# A nanobody against a mixed hydrophobic and polar face of a STAS/SEC14 domain

A surface that mixes methionines and aromatic rings with charged and amide side chains poses a double problem. A binder must cover the oily groups without stranding the polar ones away from water. Such a surface, built from helices, a strand and loops, was the site on this target, a STAS/SEC14 domain-containing protein from Candidatus Lokiarchaeota.

Target sequence: MKRGNQYYSVEADQEKNRVHFVMQGTIPDVETISNFEPDWHTTVGELKSGFTILGDLSKCAPLPEDVEALNQQVQGWLMQQGCSKVAQLVGDLNVMSQVNSFAERSGMKNVLRAFNIRRTAEMWLDMK

Starting nanobody: EVQLVESGGGLVQAGGSLRLSCVASGISVRTNMLAWYRQPPGNERDWVATILGDRTLYADSVKGRFTVSRDNAKNTLYLQMNSLEPEDTATYYCWDQDTLIWGQGTLVTVSS

This is the structural model for those sequences.
């Protein structure tokens, strides 16, 4: 079941043990996405530990500070729930390089990678 | 030090074939996620193909005409390009997803 609003969606894919996540547009504040946290909790509850995330942020404007903080809080919770890999779909090669450089510098390159091609992101997530 | 060096580009007539090479050092072509991209004159780099293990993916515009392969003993990635069209004219780049290193590129010009 797909959950969210005009700014985000989360959907469990039980066959692949994966969340399909979209964040898009210009999100004005946390009140606009008040169900973000419960939607993630419910969606992950349909999956098993070791689940992967395919996150499409390619059409998302920069987040306000409060929305970014909420997203970071949810990301921390996702790791505690057994998330194994996150593929972040981005709109251009410069953003891809920035995210991947961050993942490398922080020791997270086996857990977080950015892609500009959905099929290559899915190929990486399916590895193991 | 990681290095990727492309070669094999040149001028070819439409309908022709070329094989590009990407010789790698500092990484393994057997295990790394490797890709070919191309940059047509005056345009952005476009994805062409990716190889990981025994799996390959191709952009729709090249599927059936281009084939990625590798020679593990020579640590070399190949792009076999057949049935070339003028719109295939571009600088072709080898890219290693695991280290984020790009090659310097090799120019392919397809003339009518």
């Amino acid at each position: 079941m797909k959950r969210g609003n005009q700014y985000y969606s989360v959907e469990a894919d039980q066959e692949k043990n994966r969340v399909h996540f979209v964040m898009q547009g210009t999100i004005p504040d946390v009140e606009t996405i008040s169900n973000f946290e419960p939607d993630w909790h419910t969606t992950v509850g349909e999956l098993k530990s070791g689940f992967t995330i395919l996150g499409d942020l390619s059409k998302c404007a920069p987040l306000p500070e409060d929305v970014e903080a909420l997203n970071q809080q949810v990301q921390g919770w996702l790791m505690q729930q057994g998330c194994s890999k996150v593929a972040q779909l981005v709109g251009d090669l410069n953003v891809m390089s920035q995210v991947n450089s961050f993942a490398e510098r922080s020791g997270m390159k086996n857990v977080l990678r950015a892609f500009n091609i959905r099929r290559t992101a899915e190929m990486w997530l399916d590895m193991k | 030090e990681v290095q990727l060096v492309e070669s094999g580009g040149g001028l070819v007539q439409a309908g022709g074939s070329l094989r590009l090479s990407c010789v790698a050092s500092g990484i393994s072509v057997r295990t790394n996620m490797l890709a070919w991209y191309r940059q047509p004159p005056g345009n952005e780099r476009d994805w062409v193909a990716t190889i990981l293990g025994d799996r390959t993916l191709y952009a729709d515009s090249v599927k059936g005409r281009f084939t990625v392969s590798r020679d593990n003993a020579k640590n070399t990635l190949y792009l076999q390009m057949n049935s070339l069209e003028p719109e295939d004219t571009a600088t072709y780049y080898c890219w290693d997803q695991d280290t984020l290193i790009w090659g310097q590129g090799t120019l392919v010009t397809v003339s009518s």

All structures and outcomes here came from computer prediction, and none from experiment. Residues are numbered sequentially along each chain, not by an antibody scheme, and belong to the nanobody unless marked as the target's. Each mutant was made from, and compared with, the best design up to that point, called the parent sequence.

## CDR1 and the edge of CDR3

The first mutant combined Arg30→Gly and Asn32→Asp in CDR1 with Thr99→Asn in CDR3, none of whose original residues had steady contact with the target. Predicted binding was stronger, and this became the parent sequence. The new residues made no steady contact either, although nearby Met33 now reached target Met123. The benefit may have come through loop shape, and could not be assigned to any one edit.

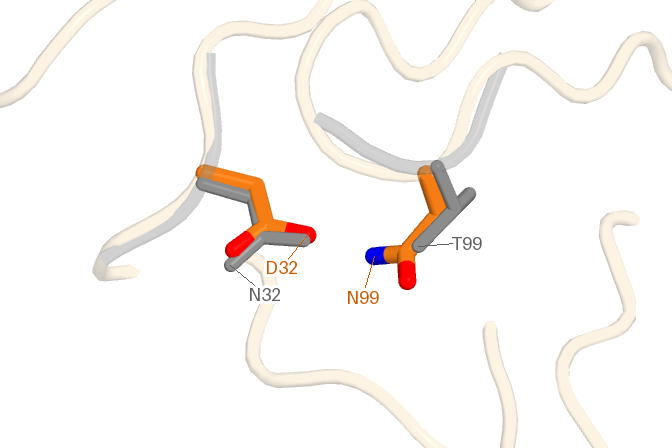
Thr99→Asn and Asn32→Asp, with old side chains gray and new ones orange; target residues, blue in the close-ups, are too distant to appear here. Throughout, dashed lines are the polar contacts of just the one model drawn; the description keeps to bonds found in a majority of the models.

Met33→Ile changed a CDR1 residue that lay against target Thr120, Met123 and Trp124. Predicted affinity was far lower. Isoleucine met target Arg113 and Phe115 instead, and framework Arg45 left target Leu93. A shorter, branched side chain probably could not follow the surface as flexible methionine did.

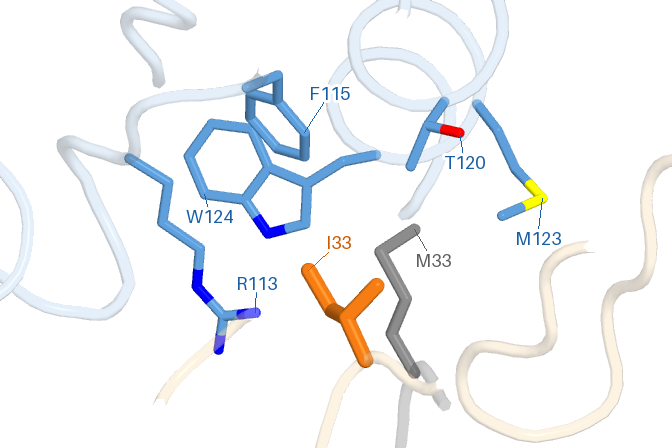
Met33→Ile with target Arg113, Phe115, Thr120, Met123 and Trp124.

## The flanks of CDR2 and CDR1

Thr56→Ile altered a CDR2 residue that only grazed target Met123. Predicted binding was essentially unchanged, and the parent sequence was kept. Isoleucine found no steady partner, so its extra hydrophobic surface apparently went unused.

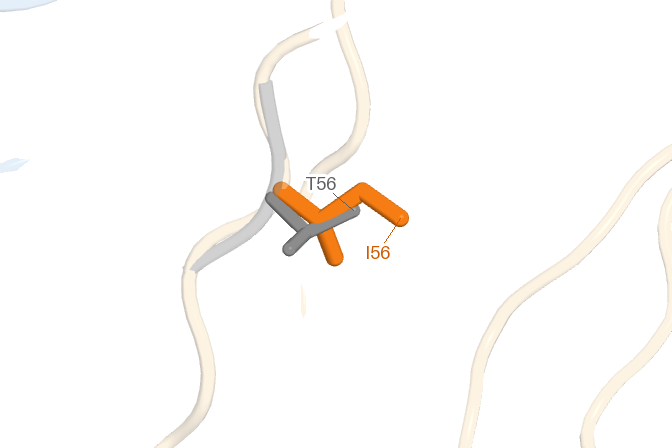
Thr56→Ile, with no target residue close enough to draw.

Leu57→Ala trimmed a side chain resting on target Arg119 and Met123. Predicted affinity stayed about level, and the edit was not retained. Alanine kept the contact with the arginine while Thr50 moved against the methionine, perhaps compensating for the missing bulk.

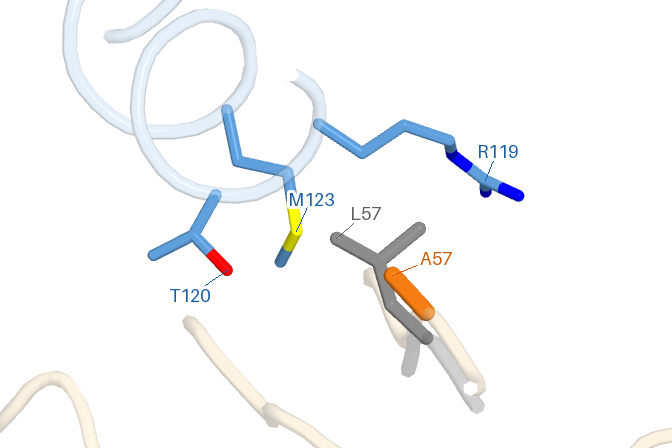
Leu57→Ala with target Arg119, Thr120 and Met123.

Ser28→Thr added a methyl group to a CDR1 residue with no lasting target contact. This mutant was expected to be a stronger binder and became the parent sequence. Threonine also stayed clear of the target, so the contacts did not explain the gain.

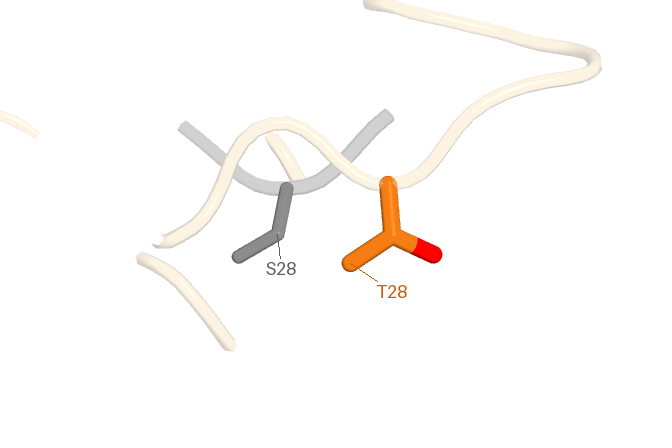
Ser28→Thr, with no target residue close enough to draw.

## CDR3 and its partners in CDR2

The next mutant carried Leu52→Ile, Arg55→Phe and Asp98→Leu. Leu52 had touched target Met123 and Met127, Arg55 had lain on target Met123 and hydrogen-bonded to its backbone, and Asp98 had formed a salt bridge with target Arg113. Predicted binding was much weaker. Ile52 kept only target Met123, Phe55 lay against target Arg119 and Met123, and Leu98 touched target Met127 while holding target Arg113 by a backbone hydrogen bond. Trading polar pairings for hydrophobic contact was a plausible cause, though the edits were not separated.

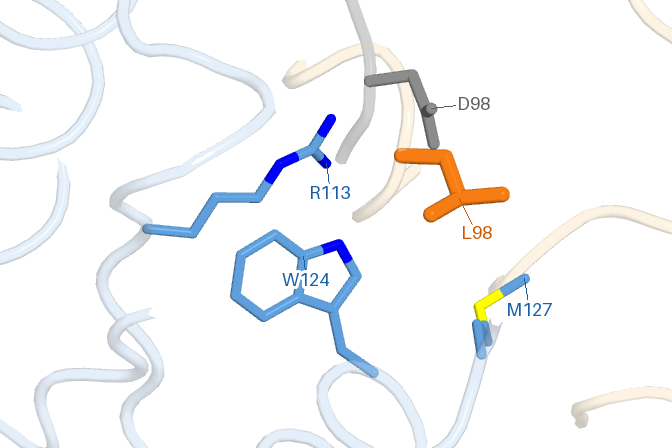
Asp98→Leu with target Arg113, Trp124 and Met127.

Leu100→Ala shortened a CDR3 residue that pressed against target Asn100 and Glu104. Predicted affinity was higher, and the mutant took over as the parent sequence. Alanine sat against target Asn100 and Ser101. Elsewhere, Trp47 and Leu57 gained contact with target Thr120, although Thr50 lost its hydrogen bond to it. A methyl group probably suited this polar stretch of helix better than a bulky hydrocarbon, letting the nanobody settle differently.

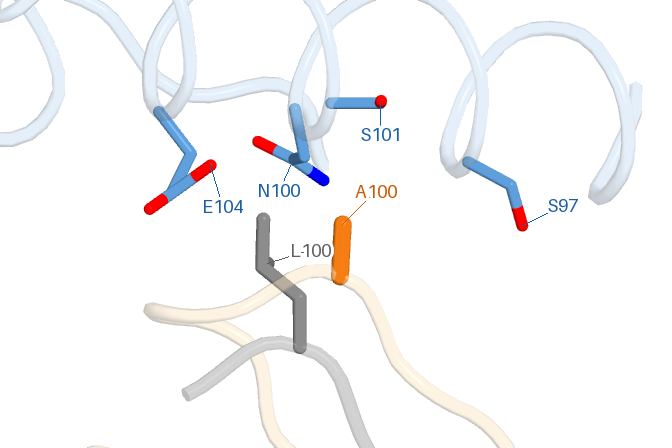
Leu100→Ala with target Ser97, Asn100, Ser101 and Glu104.

Leu52→Asn, Thr56→Gly and Ala100→Pro came together. The leucine had covered target Met123 and Met127, the threonine had brushed target Met123, and the alanine had touched target Asn100 and Ser101. The mutant was expected to be a much weaker binder. Asn52 retained only target Met127, Gly56 had no steady contact, and Pro100 retained only target Asn100. Glycine and proline both change backbone preferences and may have distorted the loops, but no single edit could be blamed.

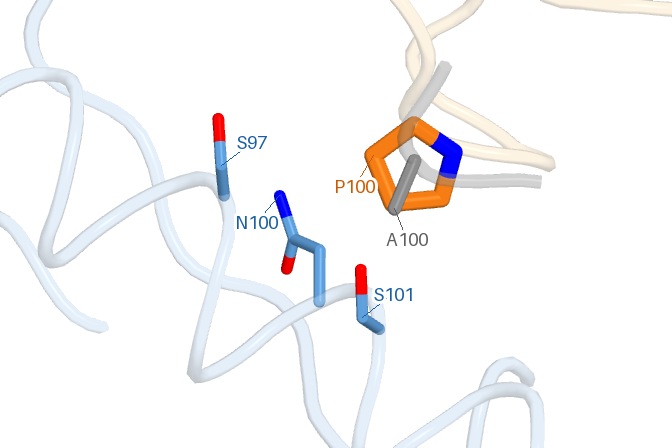
Ala100→Pro with target Ser97, Asn100 and Ser101.

Asp98→Trp, made alone, replaced the salt-bridge partner of target Arg113. Predicted affinity was far lower. The indole lay against target Arg113 and Trp124, while Met33 lost target Thr120 and Trp95 lost target Asn100. Aromatic contact apparently could not substitute for a compact negative charge, and the large ring may also have displaced its neighbors.

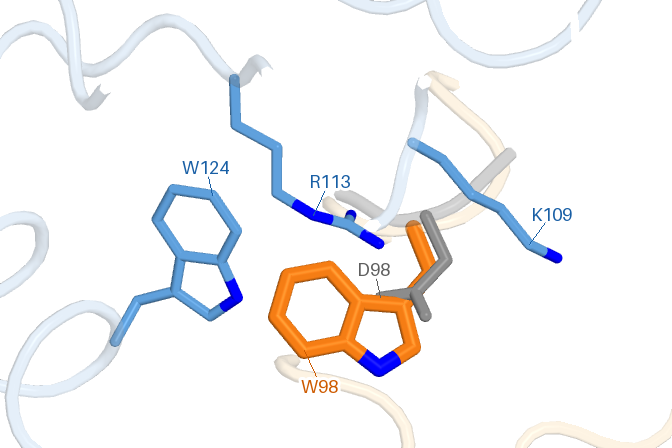
Asp98→Trp with target Lys109, Arg113 and Trp124.

## Around the target's helices

Tyr58→Met changed a CDR2 residue that held target Arg119 through a backbone hydrogen bond. Predicted binding was about the same, so the parent sequence stood. Methionine preserved the bond, as was reasonable for an interaction that did not use the side chain.

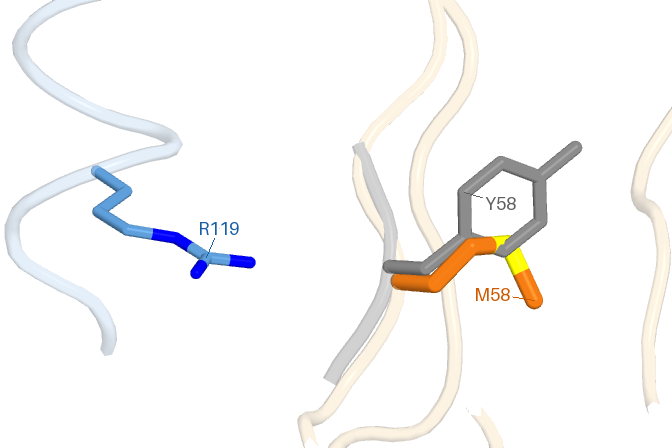
Tyr58→Met with target Arg119.

Asn99→Thr restored the starting residue where asparagine lightly touched target Glu104 and Lys109. Predicted binding was weaker. Threonine skimmed only the glutamate, and contacts faded between Tyr37 and target Asn116, Trp95 and target Asn100, and Trp102 and target Met96. Asparagine may have favored a CDR3 shape that seated these aromatic residues, which suggested that it had contributed to the first mutant's gain.

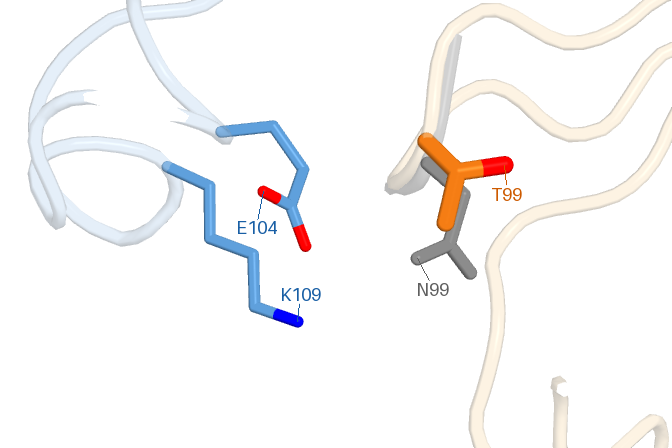
Asn99→Thr with target Glu104 and Lys109.

Leu52→Lys introduced a charge where leucine spanned target Met123 and Met127. Predicted affinity barely moved, and the edit was dropped. Lysine kept target Met127, while Met33 shifted onto target Met123 and away from target Phe115 and Thr120. Lysine's hydrocarbon stem could plausibly stand in for part of the leucine.

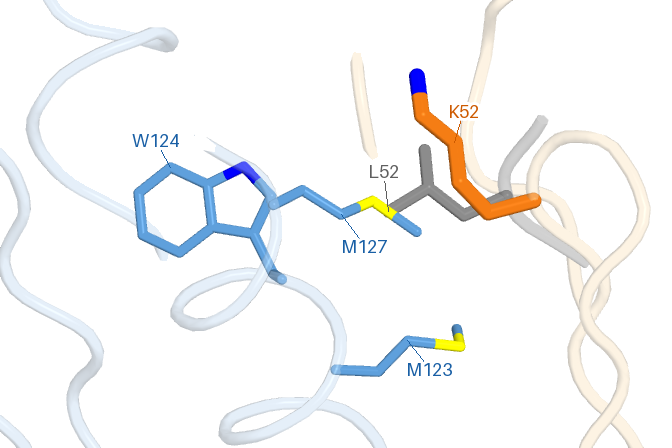
Leu52→Lys with target Met123, Trp124 and Met127.

Thr50→Ser, Tyr58→Val and Ala100→Gly reduced residues that had, respectively, touched target Thr120, bonded through the backbone to target Arg119, and rested on target Asn100 and Ser101. The result was expected to be a weaker binder. Ser50 only brushed target Thr120 and Met123, Val58 kept the backbone bond, and Gly100 formed one with target Ser101. Losing the methyl groups at positions 50 and 100 may have loosened the fit, though their individual effects remained unknown.

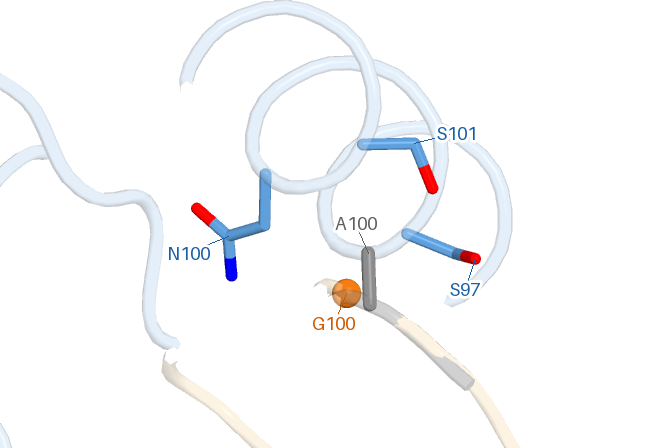
Ala100→Gly with target Ser97, Asn100 and Ser101.

Ala100→Asn placed an amide where the methyl group met target Asn100 and Ser101. Predicted affinity was lower. The new side chain still touched target Asn100 and hydrogen-bonded to target Ser101 and the backbone of target Ser97. However, Trp95 lost target Ser97 and Asn100, and Tyr37 lost target Leu93. As with leucine, extra size probably cost more than the local contacts repaid.

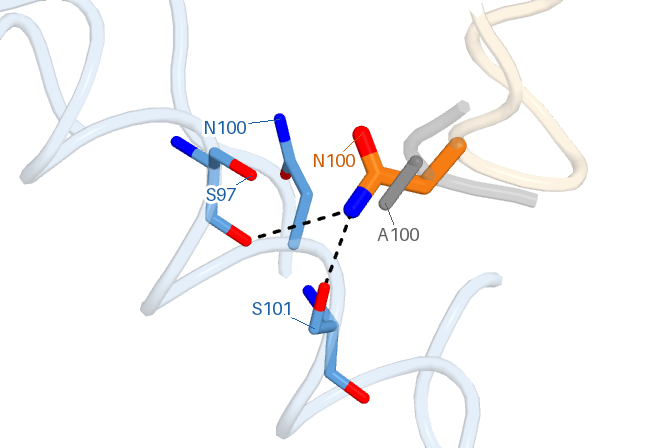
The nanobody's Ala100→Asn with target Ser97, Asn100 and Ser101.

## The rim of CDR2 and the body of CDR3

Tyr58→Trp enlarged the residue whose backbone bonded to target Arg119. Predicted binding was little changed, and tyrosine stayed. The bond survived again, consistent with a side chain that had little part in recognition.

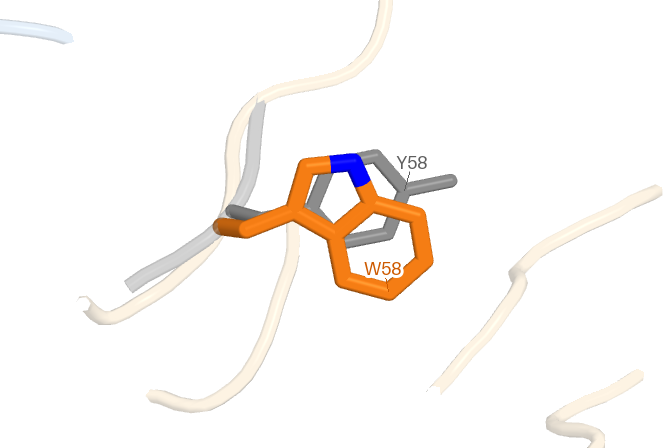
Tyr58→Trp, with no target residue drawn.

Arg55→Asn shortened the side chain that lay on target Met123 and bonded to its backbone. Predicted affinity was comparable, leaving the parent sequence in place. Asparagine made only glancing contact with that methionine, so the arginine's hydrogen bond seemed to be worth little, perhaps because water competed for it.

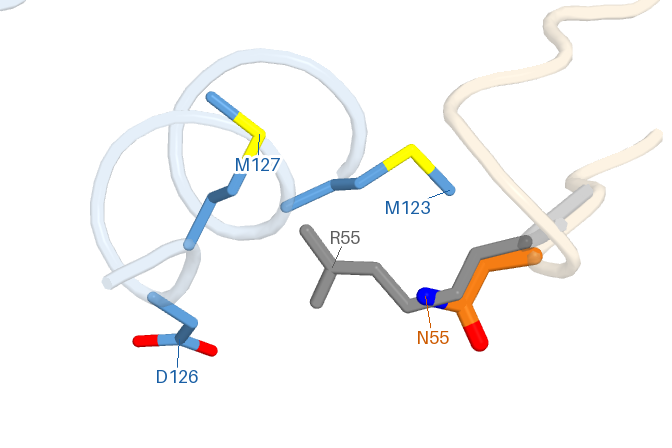
Arg55→Asn with target Met123, Asp126 and Met127.

Another mutant joined Arg55→Lys, Gln97→His and Asn99→Ser. Arg55 had engaged target Met123, and Asn99 had skimmed target Glu104 and Lys109. Gln97 had rested on target Phe115 while hydrogen-bonding to target Asn100 and the backbone of target Ala114. Predicted binding was similar, and the edits were not adopted. Lys55 and Ser99 merely grazed target Met123 and Glu104, respectively, and His97 kept target Phe115 without the hydrogen bonds. Those bonds appeared dispensable in this combination, although opposing effects could have canceled.

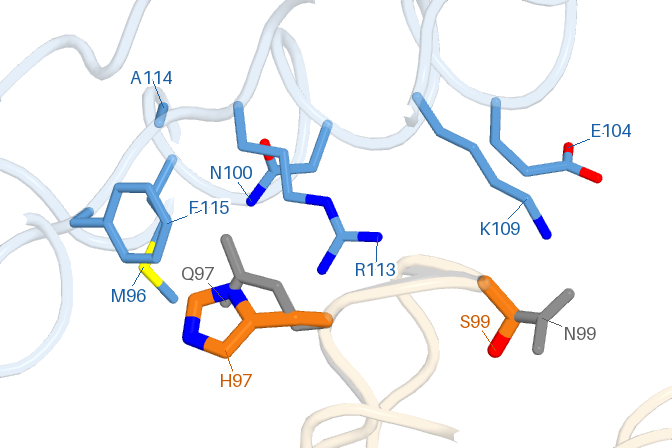
Gln97→His and Asn99→Ser with target Asn100, Glu104, Lys109, Ala114 and Phe115.

Thr56→Ser removed a methyl group from the residue at the fringe of target Met123. Predicted affinity held steady, and threonine was kept. Serine, like isoleucine, made no lasting contact, suggesting a position largely outside the interface.

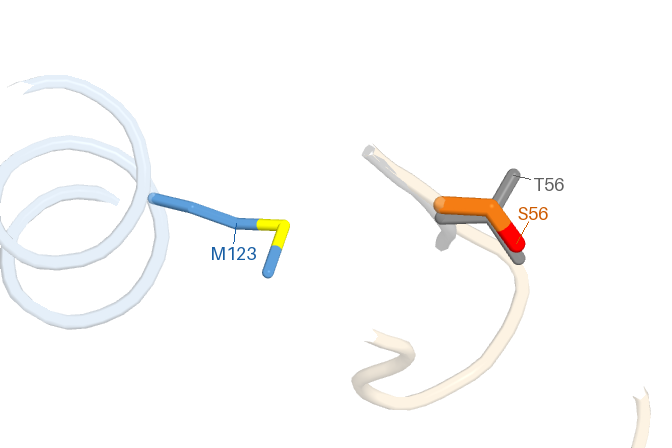
Thr56→Ser with target Met123.

Ala59→His, Trp95→Phe and Asp98→Val were made together. Ala59 had brushed target Arg119, Trp95 had covered target Met96, Ser97 and Asn100, and Asp98 had paired with target Arg113. Predicted binding was far weaker. His59 remained marginal, Phe95 reached only target Met96, and Val98 just skimmed target Glu104, Lys109 and Arg113. The missing salt bridge fitted the other results at position 98, but the smaller ring at 95 may have shared responsibility.

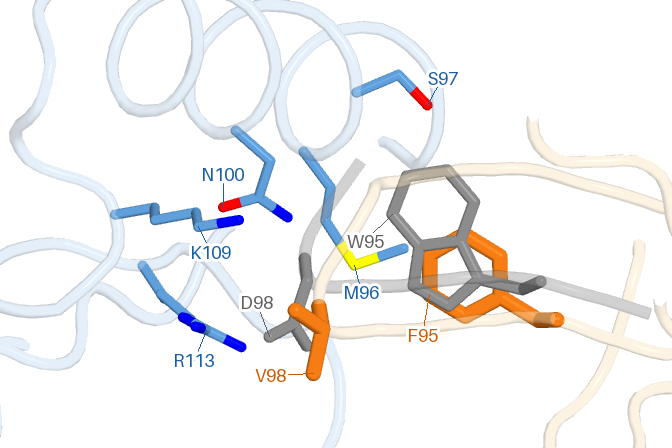
Trp95→Phe and Asp98→Val with target Met96, Ser97, Asn100, Lys109 and Arg113.

## The whole interface

The best design was the parent sequence established by Leu100→Ala, which also carried Ser28→Thr, Arg30→Gly, Asn32→Asp and Thr99→Asn. Its interface was modelled with confidence, and it was expected to be a much stronger binder than the starting nanobody.

Final sequence: EVQLVESGGGLVQAGGSLRLSCVASGITVGTDMLAWYRQPPGNERDWVATILGDRTLYADSVKGRFTVSRDNAKNTLYLQMNSLEPEDTATYYCWDQDNAIWGQGTLVTVSS

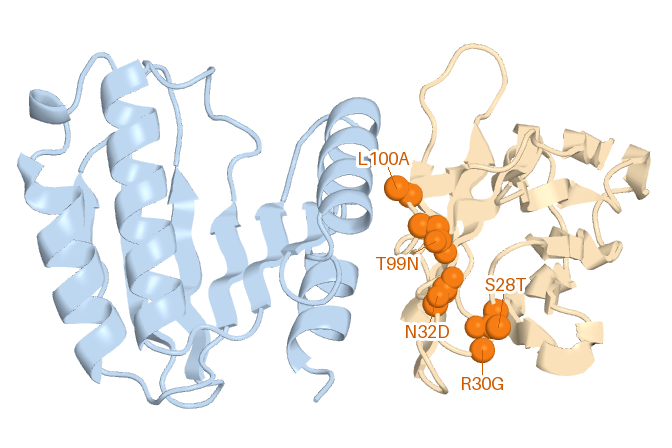
The final complex, with the target pale blue, the nanobody pale orange and side chains that differ from the start as orange spheres.

The predictions favored a compact acidic residue at position 98 facing target Arg113, and a flexible methionine at 33 over target Phe115, Thr120 and Trp124. Beside target Asn100 and Ser101, they preferred alanine at position 100 to either leucine or asparagine. At the margins, they favored asparagine over threonine at 99 and threonine over serine at 28, probably for indirect reasons.

Aromatic residues supplied much of the remaining modelled contact, with Tyr37, Trp95 and Trp102 along the target helix bearing Leu93 and Met96, and Trp47 on target Ile117, Arg119 and Thr120. None was tested alone. Positions 52 and 55 through 58 tolerated the single edits tried, without predicted gain.

The changes to avoid, by these predictions, were hydrophobic replacements for Asp98, isoleucine at 33, threonine at 99 and extra bulk at 100, even when that bulk brought new hydrogen bonds.